Nanobody replacements against a bacterial DUF5678 domain

This site on a bacterial DUF5678 domain-containing protein posed a mixed chemical problem. Its helices and strands presented largely nonpolar side chains, while an adjoining stretch offered acidic groups and exposed backbone. A binder had to cover the greasy surface without leaving polar groups buried and unpaired.

Target sequence: MKSVRMAKDPNHACFTKHLQKLVKTHGGKWVVIAGGSLIGVASEGELKKLTALARKRHPKDIPLIAPIPRKEDVECIL

Starting nanobody (VHH) sequence: QVQLVESGGGLVQAEGSLRLSCLVSGDSFYNAYLGWYRQAPGKQREFVARIFGSIYIRYADSVRGRFTISKDNSKKTLYLQMGSLQPEDTAVYYCRLDHLDSYWGQGTQVTVSS

Predicted starting complex, target first:
Amino acid sequence: MKSVRMAKDPNHACFTKHLQKLVKTHGGKWVVIAGGSLIGVASEGELKKLTALARKRHPKDIPLIAPIPRKEDVECIL
Amino acid sequence: QVQLVESGGGLVQAEGSLRLSCLVSGDSFYNAYLGWYRQAPGKQREFVARIFGSIYIRYADSVRGRFTISKDNSKKTLYLQMGSLQPEDTAVYYCRLDHLDSYWGQGTQVTVSS
């Protein structure tokens, strides 16, 4: 049975809540979220280190790792 | 590993409509760029539409107002609703996912007759 609870995932909820600010300030970088909390933002080259930190802090969670859109790459109705 | 499978292509008359679907395997569906590209015979593959986070959408100028990109997270499916189709929309349409790695589907043919 496939889960339909994506909107209730704490990491996805955290991502959705912060995405607009992240796009404004960190476009082109990556965000890592674990335990329902933003762990940090990193360039692609620093992403392994940040992901390792997330796993250490929340060893039973699977971190959410996502690119942060650049404003010029998308149209946004805000 | 991510796999993308397009469907819904076919032959349609000008001014007609068609909906393309792309079924995506993998959890990166939810936090990746998802998009449609197309390639007409003898031309380079070109951008059509892209969506991120359900609300961050971009269209190529040639399709704006006629095509609508959307996604259904419960079905892990990306859609392209194509309206007011013209013969110049004839192409193979490809689904693409961009995360840490990038993935293409195999493509689905859309043919618009006059």

Residues are numbered sequentially along each chain, not by an antibody scheme. All structures and binding outcomes here came from computational prediction rather than measurement. Each variant was built on and compared with the best design so far, called the reference, which was initially the starting nanobody.

Y30M was predicted to be highly unfavorable for binding. The binder's Tyr30, in CDR1, had rested against the target's Met6, and with methionine no reliable complex emerged. A flexible chain may have been a poor substitute for a flat, rigid ring.

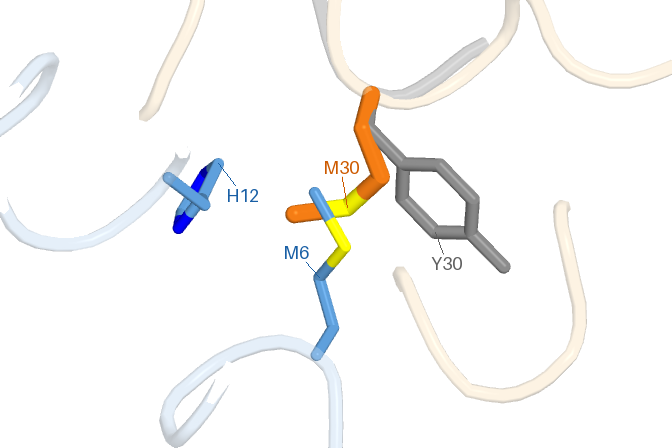
Y30M laid onto the reference pose near target Met6 and His12, with the old side chain gray, the new one orange and target residues blue. In every panel, a dashed line is a polar contact in that particular model; only those that persist from model to model count as bonds in the text.

Y33R was likely a large setback for predicted binding. The CDR1 residue Tyr33 had covered the target's Pro67 and Pro69, whereas the arginine variant could not be placed with confidence. Proline rings offer a charged group little compensation for lost water.

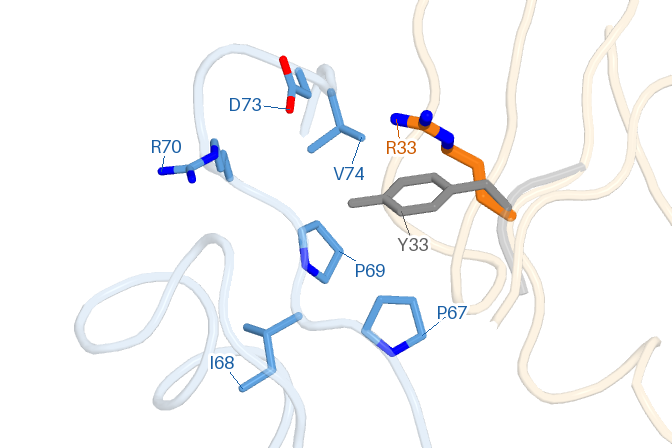
Y33R laid onto the reference pose, with target Pro67, Pro69 and Arg70.

The N31T/F52L/I57V variant was computed to engage the target far less strongly than the reference did, and its position was uncertain. The binder's Asn31 had hydrogen-bonded to the backbone of target Ile65 and touched Ala66. In CDR2, Phe52 had lain against target Phe15, Leu19, Pro67 and Pro69, and Ile57 had paired backbones with Glu75. Reduced nonpolar coverage was a plausible cause, but no single replacement could be blamed.

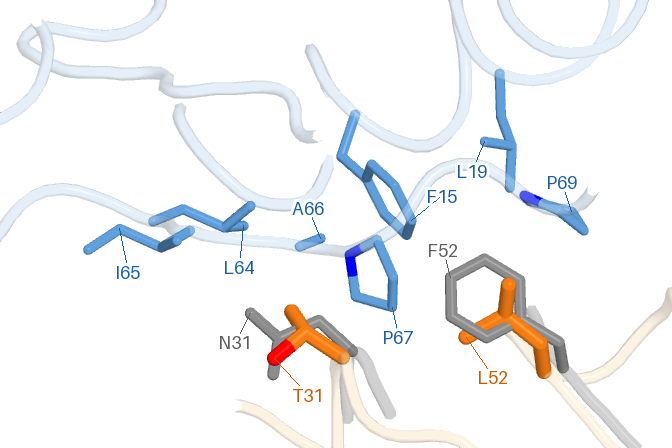
N31T and F52L near target Phe15, Leu19, Ile65 and Pro67.

With I57R/Y59H/H99Y present, the binder's modelled hold loosened greatly, leaving no dependable pose. Besides Ile57, this changed Tyr59, which had only grazed target Glu75, and His99 in CDR3, which had leaned on target Trp30 and hydrogen-bonded to the Ile65 backbone. Tyrosine may not have reproduced that bond, though its effect was not isolated.

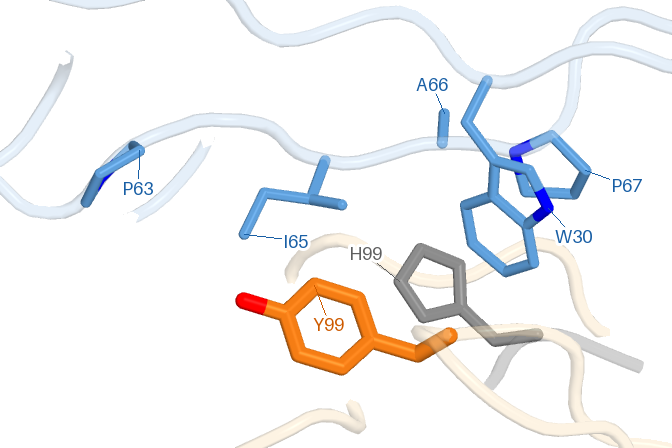
H99Y beside target Trp30, Ile65 and Pro67.

Carrying R50S, the nanobody was predicted to be a far weaker binder, with no settled placement. Its Arg50, in CDR2, had donated a hydrogen bond to the backbone of target Asp73. Serine was presumably too short to reach and also gave up a positive charge near an acidic stretch.

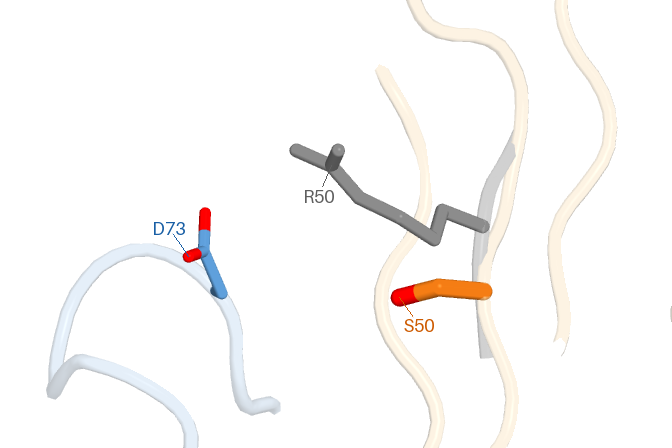
R50S with target Asp73.

L100Y was computed to be strongly unfavorable. Leu100 in the binder's CDR3 had sat against target Trp30, and the tyrosine variant yielded no trustworthy complex. The larger ring may have fitted awkwardly, although the contacts could not establish this.

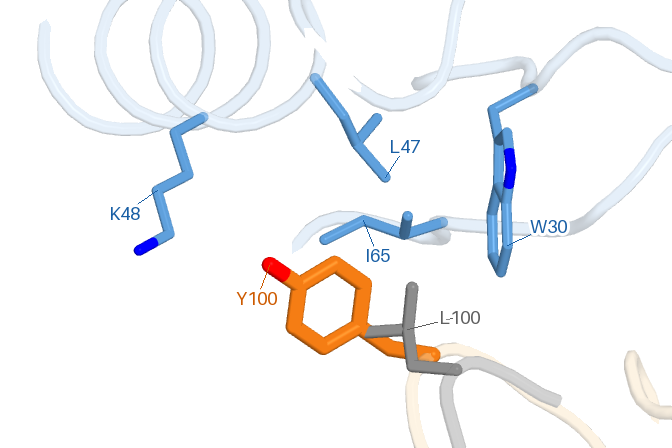
L100Y near target Trp30, Leu47 and Ile65.

S54E was likely a large improvement in predicted binding, and it became the reference. In CDR2, Ser54 had made no persistent contact, and Glu54 only brushed target Ile77, so direct contacts did not explain the gain. Elsewhere, the binder's Asn31, Arg50 and Ile55 picked up packing against target Leu64, Val74 and Cys76, respectively, which suggested an indirect effect on how the loops sat.

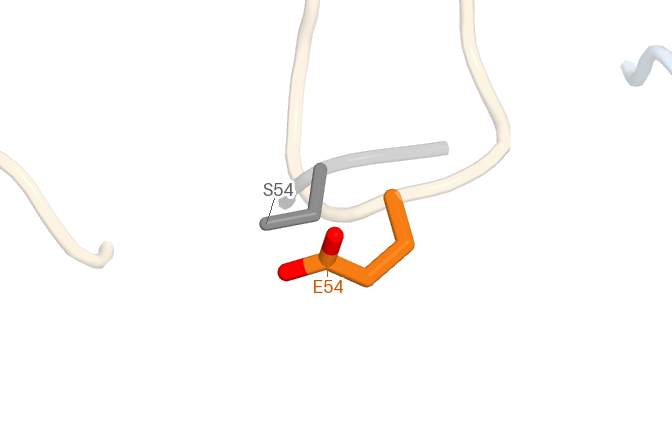
S54E, with no target residue close enough to be drawn.

The N31Y/Y33I/S102T variant engaged the target more strongly in the prediction than the reference did, and was carried forward. Tyr31 kept the asparagine's packing on target Phe15, Leu64 and Ala66, and exchanged the Ile65 backbone bond for a hydrogen bond to His12. Ile33 still covered both target prolines, though it gave up a bond that Tyr33 had made to the Arg70 backbone in the reference. Position 102 in CDR3 had no steady contact either way.

The binder's Arg58 also gained packing on target Val74, and His99 gained packing on Pro67 and a backbone hydrogen bond with Trp30, while Leu100 lost its packing on Trp30. This variant alone could not apportion the credit.

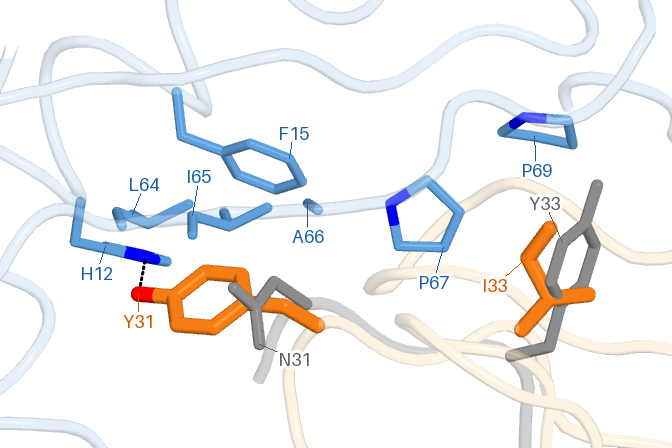
N31Y and Y33I with target His12, Phe15, Pro67 and Pro69.

Once Y31F was present, the binder's predicted hold loosened. Phenylalanine kept the ring contacts and packed against target His12 but could not hydrogen-bond to it. New packing by the binder's Phe52, Ile55 and His99 did not compensate, suggesting that the hydroxyl had been useful.

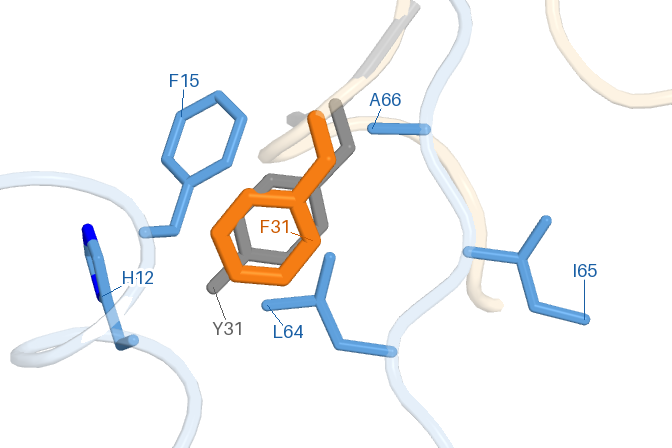
Y31F near target His12, Phe15 and Leu64.

Carrying R50D, the design was expected to bind far more weakly, and no credible pose was found. Aspartate could not replace the arginine's bond to the target Asp73 backbone, and it brought negative charge toward an acidic region. Together with serine, it pointed to a need for a long, positively charged donor.

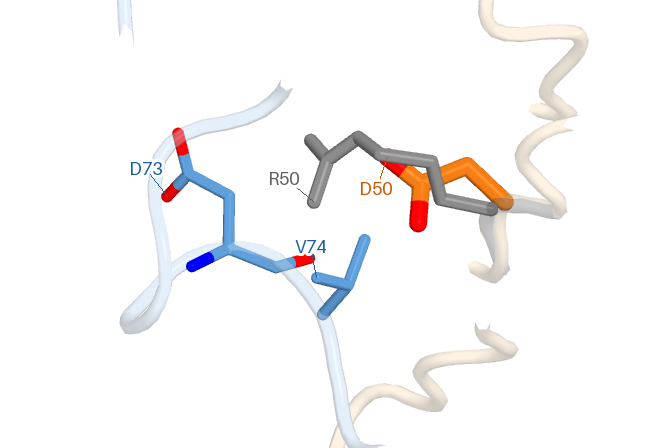
R50D laid onto the reference pose, with target Asp73 and Val74.

F52D was modelled as highly unfavorable, again without a reliable complex. The binder's Phe52 had occupied the nonpolar patch formed by target Phe15, Leu19, Pro67 and Pro69. A small carboxylate would probably have left it underfilled and been costly to bury.

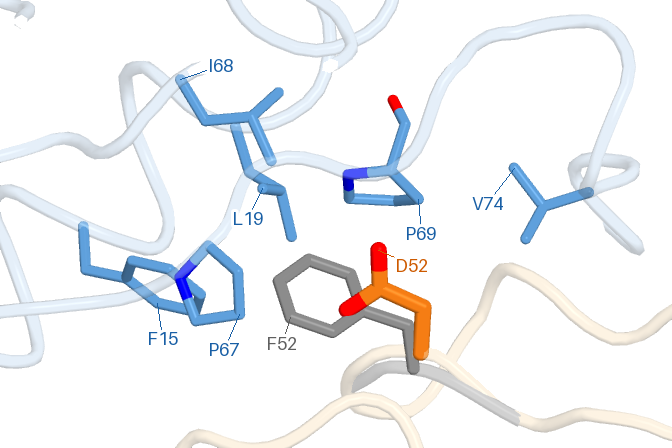
F52D laid onto the reference pose among target Phe15, Leu19, Pro67 and Pro69.

Y31N was likely a setback for predicted binding. Restoring asparagine recovered the bond to the target Ile65 backbone but lost the one to His12, and the binder's His99 lost its backbone bond with Trp30. Despite added CDR2 packing, this reversal indicated that Tyr31 had contributed to the earlier joint gain.

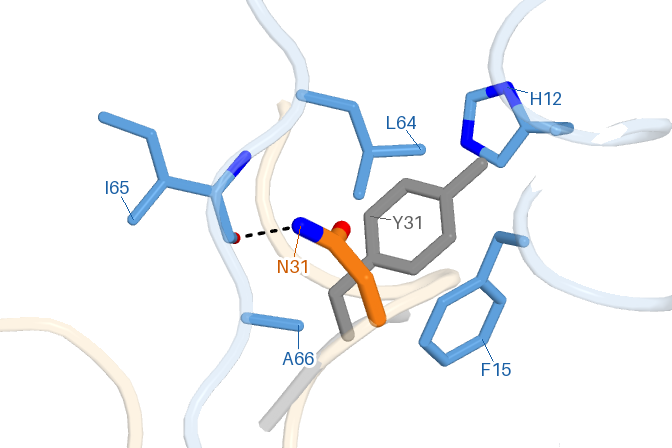
Y31N near target His12, Phe15 and Ile65.

The E54M/H99L/L100Y variant was computed to engage the target far less strongly than the reference did. Met54, like glutamate, only skimmed target Ile77. Leu99 kept the Trp30 and Pro67 contacts but lost the bond to the Ile65 backbone, while Tyr100 packed on target Leu47, which leucine had scarcely reached. The lost bond or the lost glutamate could have mattered, and Tyr100 had already fared poorly alone.

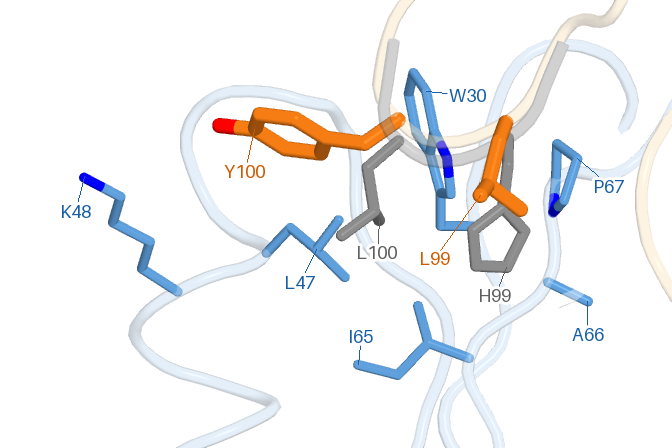
H99L and L100Y with target Trp30, Leu47, Ile65 and Pro67.

With D98V present, the modelled hold loosened sharply. The binder's Asp98 had only light contact with target Pro67, and valine had no steady contact. However, neighboring His99 lost its Trp30 bond and Pro67 packing, and Arg58 no longer packed on Val74. The aspartate may therefore have held CDR3 in shape.

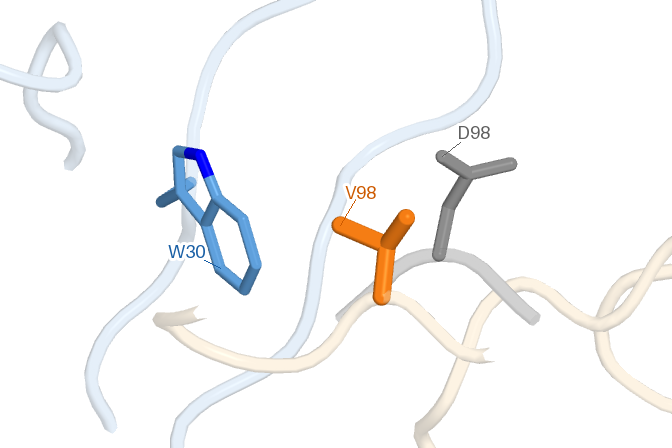
D98V with target Trp30.

Carrying H99I, the nanobody was predicted to bind more weakly than the reference. The backbone bond with target Trp30 survived, but the bond to Ile65 and the packing on Pro67 disappeared. Like leucine, isoleucine lacked a polar side-chain group, which suggested that histidine's bonding geometry mattered here.

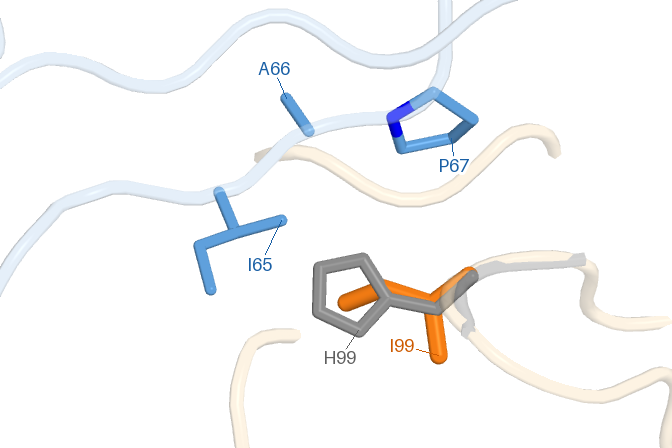
H99I beside target Ile65, Ala66 and Pro67.

F52W/I55L/L100F was computed to be strongly unfavorable. Trp52 reached target Val23 and Ile68 and hydrogen-bonded to the Pro67 backbone. Leu55 kept its backbone pairing with target Ile77 but shifted its packing from Cys76 to Ile77, and Phe100 settled against Leu47 and Ile65. The binder's Arg58 lost its packing on Val74. These mostly added contacts did not explain the decline; strain from the larger rings was one possibility.

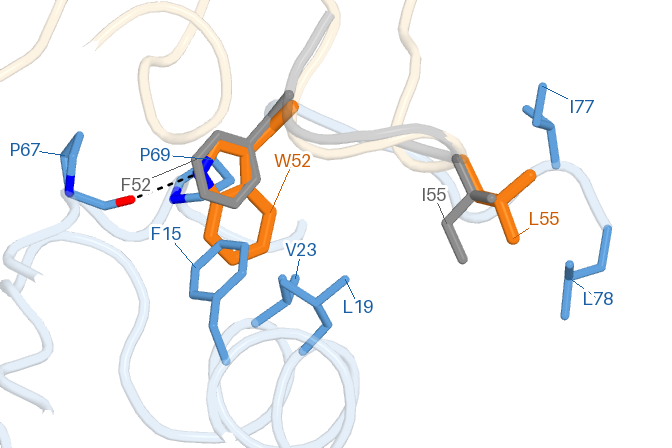
F52W and I55L with target Phe15, Leu19, Pro67, Ile77 and Leu78.

Y31W was likely an improvement in predicted binding, and it became the reference. Tryptophan retained the hydrogen bond to target His12 and the packing on Phe15, Leu64 and Ala66, while adding packing on His12 and Leu19. The indole apparently combined a suitably placed polar group, which phenylalanine lacked, with broader coverage than tyrosine or asparagine offered.

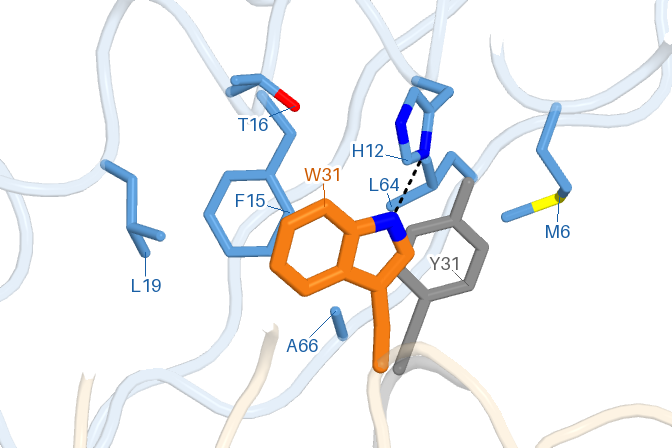
Y31W among target His12, Phe15, Leu19, Leu64 and Ala66.

This design was the best overall. It carried N31W/Y33I/S54E/S102T relative to the start, was predicted to bind far better, and had a confidently modelled interface.

Final sequence: QVQLVESGGGLVQAEGSLRLSCLVSGDSFYWAILGWYRQAPGKQREFVARIFGEIYIRYADSVRGRFTISKDNSKKTLYLQMGSLQPEDTAVYYCRLDHLDTYWGQGTQVTVSS

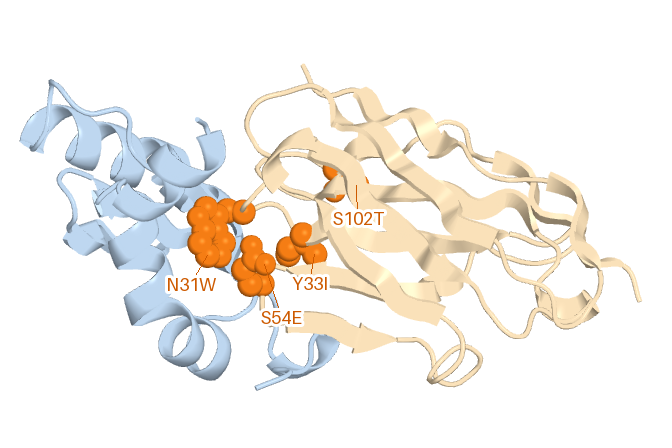
The final complex, with the target pale blue, the binder pale orange and side chains that differ from the start as orange spheres.

Overall, the predictions favored aromatic coverage of the target's nonpolar face, combined with well-placed hydrogen bonds. Binder position 31 did best with a large ring able to bond to target His12. Tyr30 suited target Met6, Phe52 suited the patch around Phe15 and Leu19, and an uncharged residue at 33 suited the prolines. His99 linked the binder to target Trp30 and Ile65, and Arg50 reached the Asp73 backbone. Along the target's terminal loop, the binder's Ile55 and Ile57 paired backbones, Tyr56 added packing, and Arg58 and framework Arg64 formed salt bridges with Glu75, though none of these was tested alone.

The predictions also favored Glu54 and Asp98 in the binder, despite their scant direct contact. They disfavored charge at 33 or 52, short side chains at 50, methionine at 30 and aliphatic residues at 98 or 99, and every variant with an aromatic ring at 100 fared poorly.